# Side-chain changes in a minibinder against an archaeal cofactor biosynthesis protein

Target sequence: MIVCIPSRGSTADSQMDDRFGRAPYFAFFDTDTNSVRVEQNPHAGGSGGVGPMAAQFLVKNNVQILIAPRLGGNADEALKASGITVIMQNPDVTVQAAYNAWKANPENNS

Starting binder sequence: SRRRREIKQRLKEIAEETFEAGLEILRETFDDDEEQEKLPPEERELGRAVLRFIVLVYTANRRLIDRIFPN

Predicted complex (target, then binder):
Amino acid sequence: MIVCIPSRGSTADSQMDDRFGRAPYFAFFDTDTNSVRVEQNPHAGGSGGVGPMAAQFLVKNNVQILIAPRLGGNADEALKASGITVIMQNPDVTVQAAYNAWKANPENNS
Amino acid sequence: SRRRREIKQRLKEIAEETFEAGLEILRETFDDDEEQEKLPPEERELGRAVLRFIVLVYTANRRLIDRIFPN
């Protein structure tokens, strides 16, 4: 499955971003391979509706889980409607560390 | 086949265009990037219900497309 984490930079060593809809990048981890790809957020500079547009972007990328610090009300509503599970995480970590912490949680093991 | 991939791609584009058109309806009410106005509770709930509808339709259509055209 695909886990998404907002990122301040183009690598998994980057700091987790404290925004969702306006994060400059999204990291996508494939939990079957533990591989990662980091993509620019095409909607970070949008004039409005960036939360719902970012949620759409995650749907396009087959995301099941978003690990993020905080969400606006519209982003939260859009993610719930998309069936994406949101896991709150303090953004004082790297993207890789946030993924590793999530992966290590026994409740996330199959 | 090439024809199946073209149909799949065109249906995805239609779903995206419909989602964006739906957000145009909400743009004045739900601009969370410039200034979040405190709307009366009833107006906030209506706007969120419309947003929920638009997103549910998009998500269902994307999943249906992927089911009809797997791979």

The target was a dinitrogenase iron-molybdenum cofactor biosynthesis protein from Euryarchaeota, or possibly one domain of it, and the binder was 71 residues long. All structures and binding outcomes here were computed, not measured.

## The site

The site comprised two helical stretches of the target, P52 to K60 and N74 to S82, and the glycine-rich loops preceding them. On binder helix 1, F19, E20 and L23 gathered around target M53, while E16 formed a salt bridge with target K60. Binder helix 3 spanned both stretches, with L51 and V55 providing nonpolar packing and R52 pairing with target E77.

Each candidate was made from, and compared with, the working design, meaning the best design up to that point.

## Candidate 1: D33M, E34T, Y58L and D66Q

Binder Y58 rested on target Q56 and V59. D33 grazed the target's G48 to V50, D66 grazed its N62, and E34 had no lasting contact. For this binder, the four changes were predicted to hinder binding.

No reliable pose emerged, and the starting design was retained. Losing the tyrosine's broad ring was a plausible cause, but that change was not isolated.

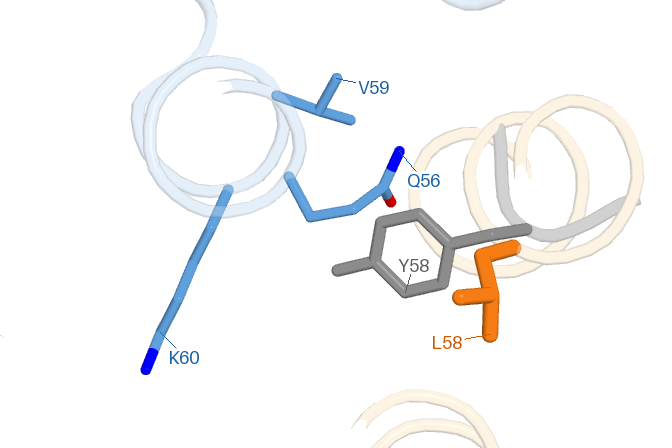
Y58L beside target Q56, V59 and K60, with the old side chain gray, the new one orange and target residues blue. Each close-up shows one of several predicted models, with close polar atoms joined by dashes; a bond that most other predictions lack is treated as absent in the text.

## Candidate 2: L26F

L26, on binder helix 1, made no consistent contact with the target. With L26F in place, the target was predicted to be engaged better than by the working design.

F26 lay against target N74, suggesting that the larger ring bridged a gap that leucine could not. The change was carried forward.

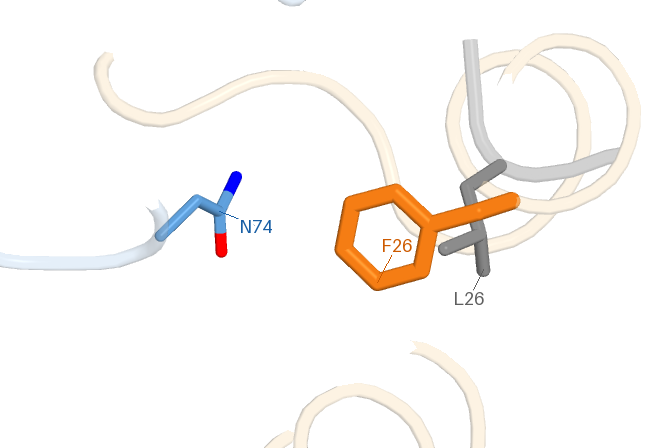
L26F beside target N74.

## Candidate 3: L51V

L51, on binder helix 3, touched target P52, N74 and E77. The L51V mutant was expected to bind more avidly than the working design.

V51 kept those partners and added target A78. Binder E16 gained a hydrogen bond to target Q56, R27 gained one to the target's G48 backbone, and F26 moved from target N74 to G49. Binder L23 lost target P52, and D33 lost a hydrogen bond to target N74. The shorter side chain may have let the helices settle more favorably in this background. V51 joined F26 in the working design.

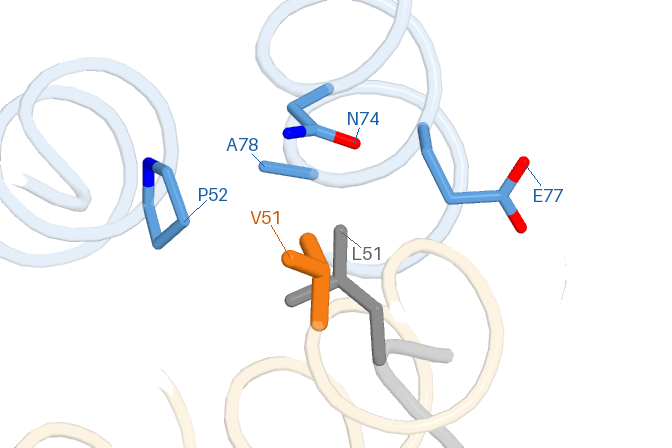
L51V among target P52, N74, E77 and A78.

## Candidate 4: L23G, R48L, V51L and Y58D

Binder L23 touched target G49 and M53, and R48 touched target G73 and E77. V51 sat between the target's helices, and Y58 covered its Q56 and V59. With these changes, predicted affinity decreased sharply.

The candidate could not be placed with confidence and was dropped. Glycine removes a side chain and tends to loosen helices, while aspartate puts charge where a ring had packed. Either could have contributed.

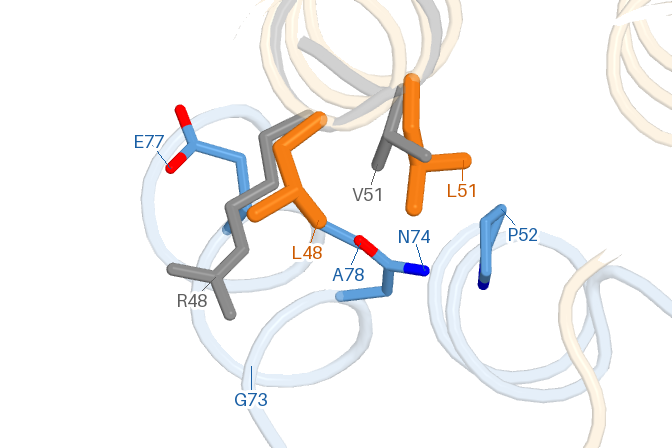
V51L and R48L, overlaid on the earlier design's pose, with target P52, G73, N74, E77 and A78.

## Candidate 5: R62I

R62, on binder helix 3, leaned on target V59 and K60. Binding was modelled for R62I, which made little difference either way.

I62 had no steady partner, so the arginine's packing was apparently dispensable. Target Q56 traded its hydrogen bond with binder E16 for one with Y58. The working design kept R62.

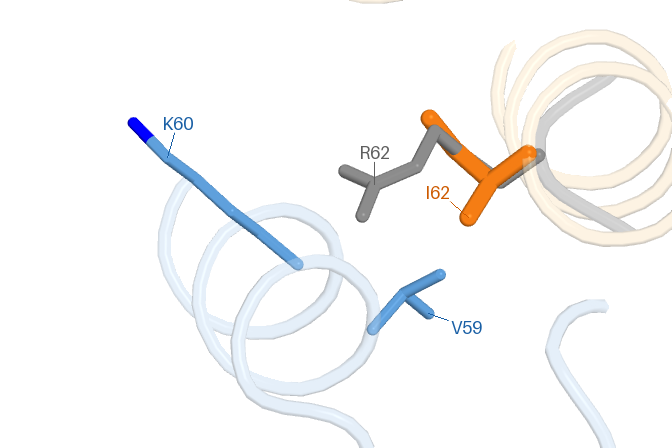
R62I near target V59 and K60.

## Candidate 6: E16K, L23V, F26Y and Y58L

Binder E16 bonded to target Q56 and K60. L23 met target G49 and M53, F26 shared that glycine, and Y58 met target Q56 and V59. This combination greatly weakened predicted affinity.

It gave no dependable pose and was set aside. A lysine facing target K60 would be expected to repel it, although the other changes may also have mattered.

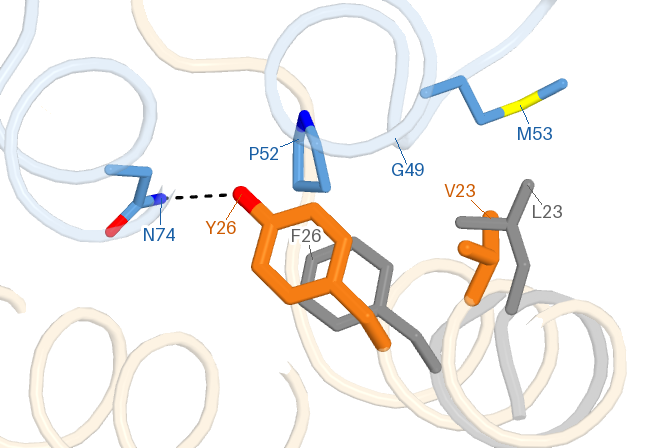
L23V and F26Y with target G49, P52, M53 and N74.

## Candidate 7: E16D

Binder E16 held a hydrogen bond to target Q56 and a salt bridge to K60. For this binder, E16D was predicted to be roughly binding-neutral.

The shorter acid kept the salt bridge but lost the hydrogen bond, which suggested that charge pairing mattered more. The working design stayed as it was.

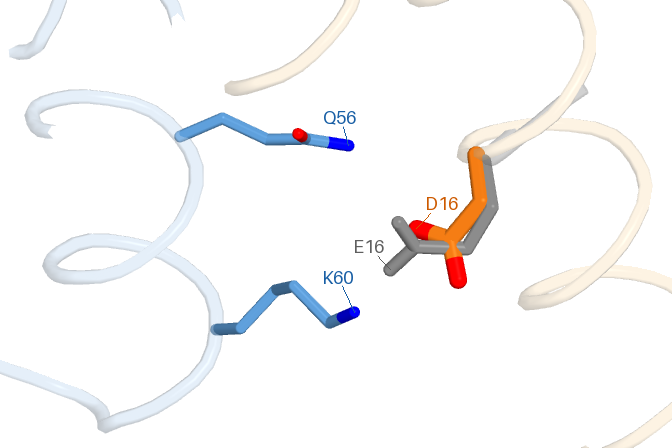
E16D beside target Q56 and K60.

## Candidate 8: E16R

The same binder glutamate, facing target Q56 and K60, became arginine. With E16R in place, modelled engagement of the target was far worse than for the working design.

No trustworthy pose was obtained, and E16 stayed. Reversing the charge probably replaced attraction to target K60 with repulsion.

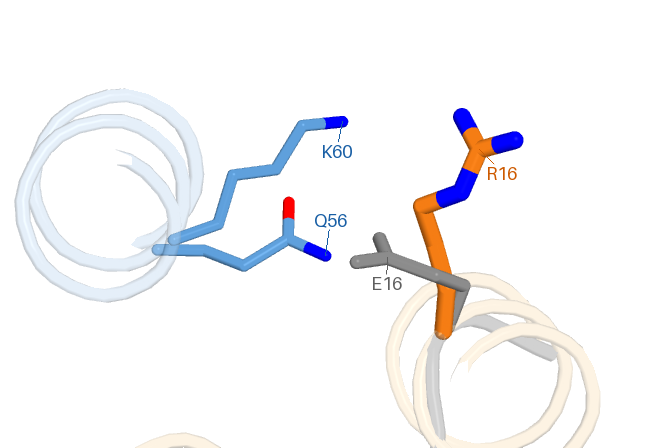
E16R, overlaid on the earlier design's pose, with target Q56 and K60.

## Candidate 9: F26S

The ring of binder F26 lay on target G49. The F26S mutant was expected to bind far less avidly than the working design.

S26 made no stable contact, and hydrogen bonds from binder E16, R27 and D33 to the target disappeared. Glycine leaves its backbone accessible to a flat ring, and serine was probably too small to cover that surface or steady neighboring contacts. F26 was kept.

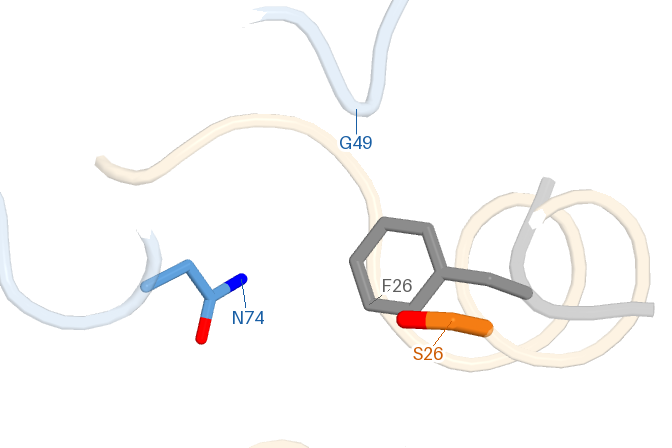
F26S near target G49 and N74.

## Candidate 10: E16H, F19A, R48S and R62E

On binder helix 1, E16 bonded to target Q56 and K60, and F19 covered target P52, M53 and Q56. On helix 3, R48 met target G73 and E77, and R62 met target V59 and K60. After these changes, computed affinity fell steeply.

The pose was uncertain, and the candidate was discarded. It had given up both an acid facing target K60 and a large hydrophobic ring, but individual effects could not be separated.

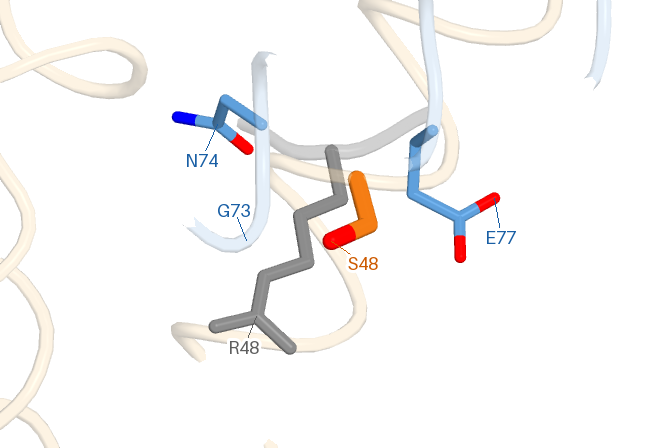
R48S with target G73, N74 and E77.

## Candidate 11: R52V

R52, on binder helix 3, lay along target E77 and formed a salt bridge with it. Binding was evaluated for R52V, which was predicted to hurt it.

V52 only brushed target E77 and A81, while binder R48 lost target G73 and V51 lost target E77. The position seemed to need arginine's reach, its charge or both, and R52 remained.

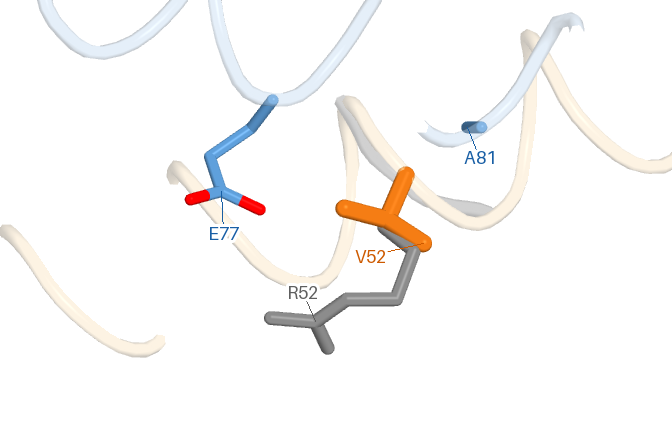
R52V beside target E77 and A81.

## Candidate 12: Q36N

Q36, on binder helix 2, only skimmed target N74. Shortening it to asparagine left predicted affinity about as it was.

N36 was equally peripheral, which probably explained the tolerance. Binder D33 exchanged a hydrogen bond to the target's V50 backbone for one to its N74, and binder D32 paired with target R22, without evident net benefit. The change was not adopted.

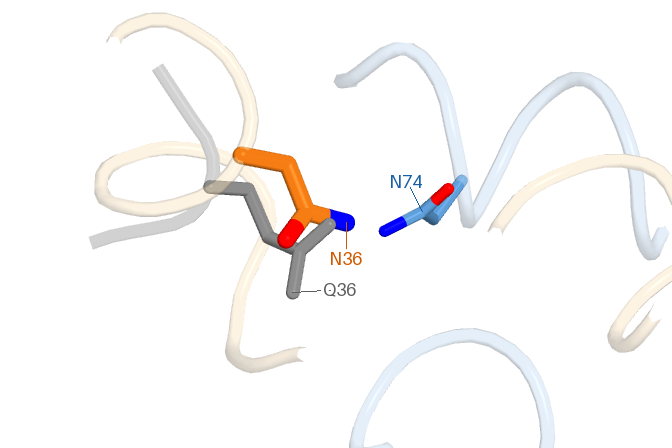
Q36N near target N74.

## Candidate 13: L23D

L23, on binder helix 1, nestled against target G49 and M53. For this binder, L23D hindered predicted binding.

D23 touched only the methionine, and binder R27 and D33 lost their hydrogen bonds to the target backbone. A carboxylate is costly to strip of water and probably suited this nonpolar patch poorly. L23 stayed.

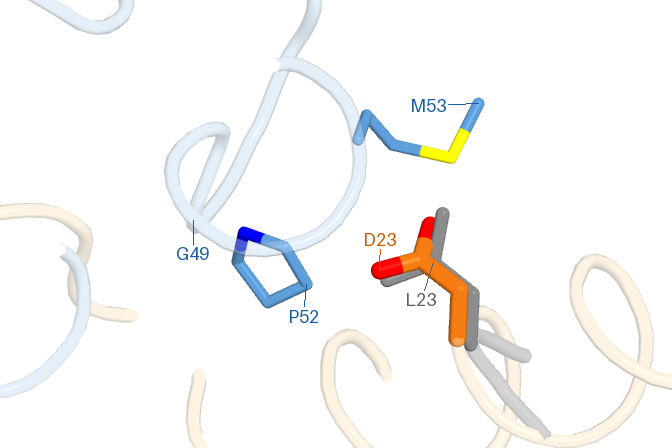
L23D with target G49, P52 and M53.

## Candidate 14: E16Y

Tyrosine replaced binder E16, the partner of target Q56 and K60. With E16Y in place, the target was predicted to be engaged far less well than by the working design.

Y16 touched both residues and kept the hydrogen bond, but formed no salt bridge. The pose shifted, and binder F19 came off target P52 and M53. Lost charge and added bulk may both have been responsible. E16 was retained.

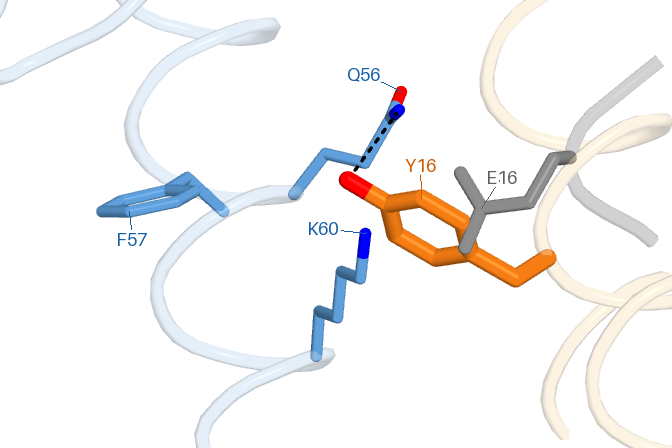
E16Y beside target Q56, F57 and K60.

## Candidate 15: Q36N, R52K, I54Q and R62I

Binder Q36 and I54 lightly touched target N74 and P52, respectively. R52 paired with target E77, and R62 rested on target V59 and K60. This mutant was expected to bind much less avidly than the working design.

K52 still touched target E77 but without a salt bridge, and the other new residues made no lasting contact. Since Q36N and R62I had each been about neutral alone, suspicion fell on R52K, I54Q or the combination. The candidate was not kept.

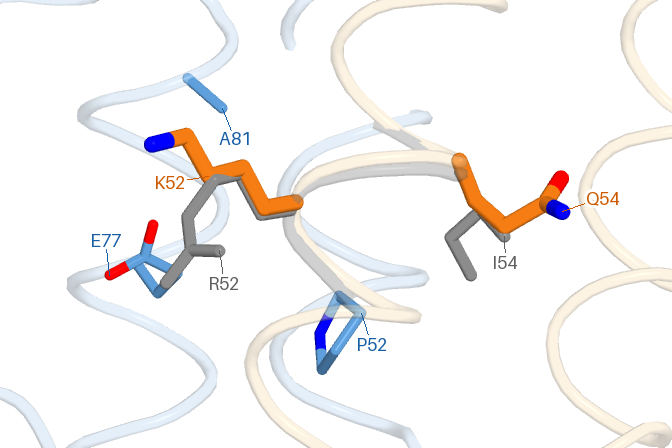
R52K and I54Q with target P52, E77 and A81.

## Candidate 16: E16D, V51L, L56R and R62I

Binder E16 bonded to target Q56 and K60, and V51 touched target P52, N74, E77 and A78. L56 scarcely reached target A81, and R62 met target V59 and K60. Together, these changes improved predicted affinity.

D16 kept both bonds, L51 gave up target A78, R56 settled against target A81, and I62 touched target V59. Binder E20, L23 and F26 gained target M53, P52 and N74, respectively, while some contacts with the target's G48 to V50 were lost. Arginine's long side chain may have added useful packing, but L56R was never tried alone. All four changes were carried forward.

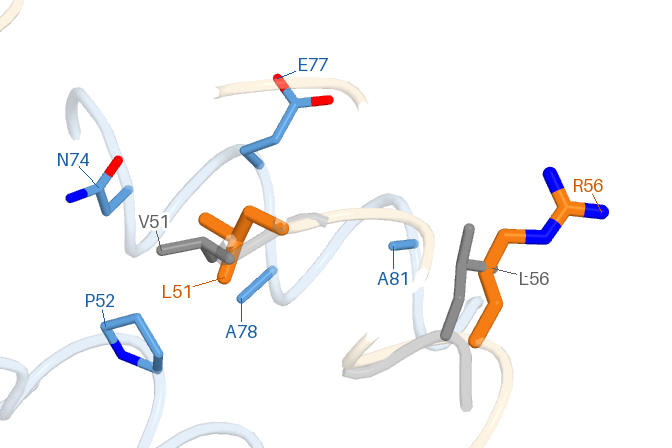
V51L and L56R with target P52, N74, E77, A78 and A81.

## The resulting design

Candidate 16 ranked best overall, with this sequence: SRRRREIKQRLKEIADETFEAGLEIFRETFDDDEEQEKLPPEERELGRAVLRFIVRVYTANIRLIDRIFPN

It differed from the start by E16D, L26F, L56R and R62I, position 51 having returned to leucine. Its interface was modelled with confidence, and its predicted binding was far better than the starting design's.

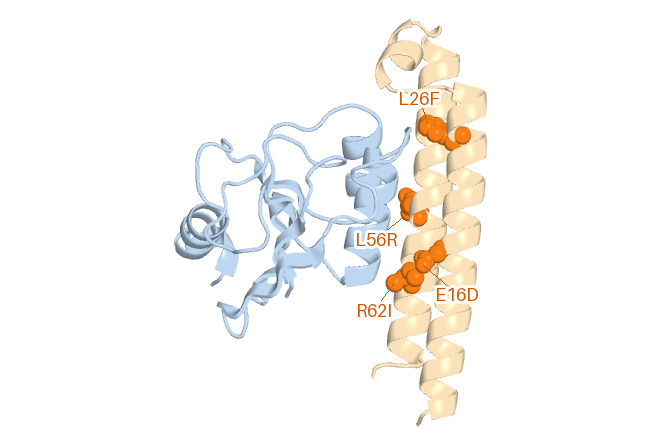
The whole final complex, with the target pale blue, the binder pale orange and side chains that differ from the start as orange spheres.

## What this target wants from a binder

On binder helix 1, the predictions favored an acid at position 16 facing target K60, a nonpolar side chain such as leucine at 23 against target M53, and phenylalanine at 26 reaching target G49 or N74. On helix 3, they favored arginine at 52 opposite target E77. The choice of aliphatic residue at 51 was less settled: valine was preferred as a single change, yet the best combination held leucine.

Binder F19, V55 and Y58 supplied packing across the target's helices, though none was varied alone. Positions 36 and 62 tolerated the single changes tried, and R56 was supported only as part of a group.

The predictions argued against arginine or tyrosine at 16, an acid at 23, a small polar residue at 26, and a short, uncharged side chain at 52.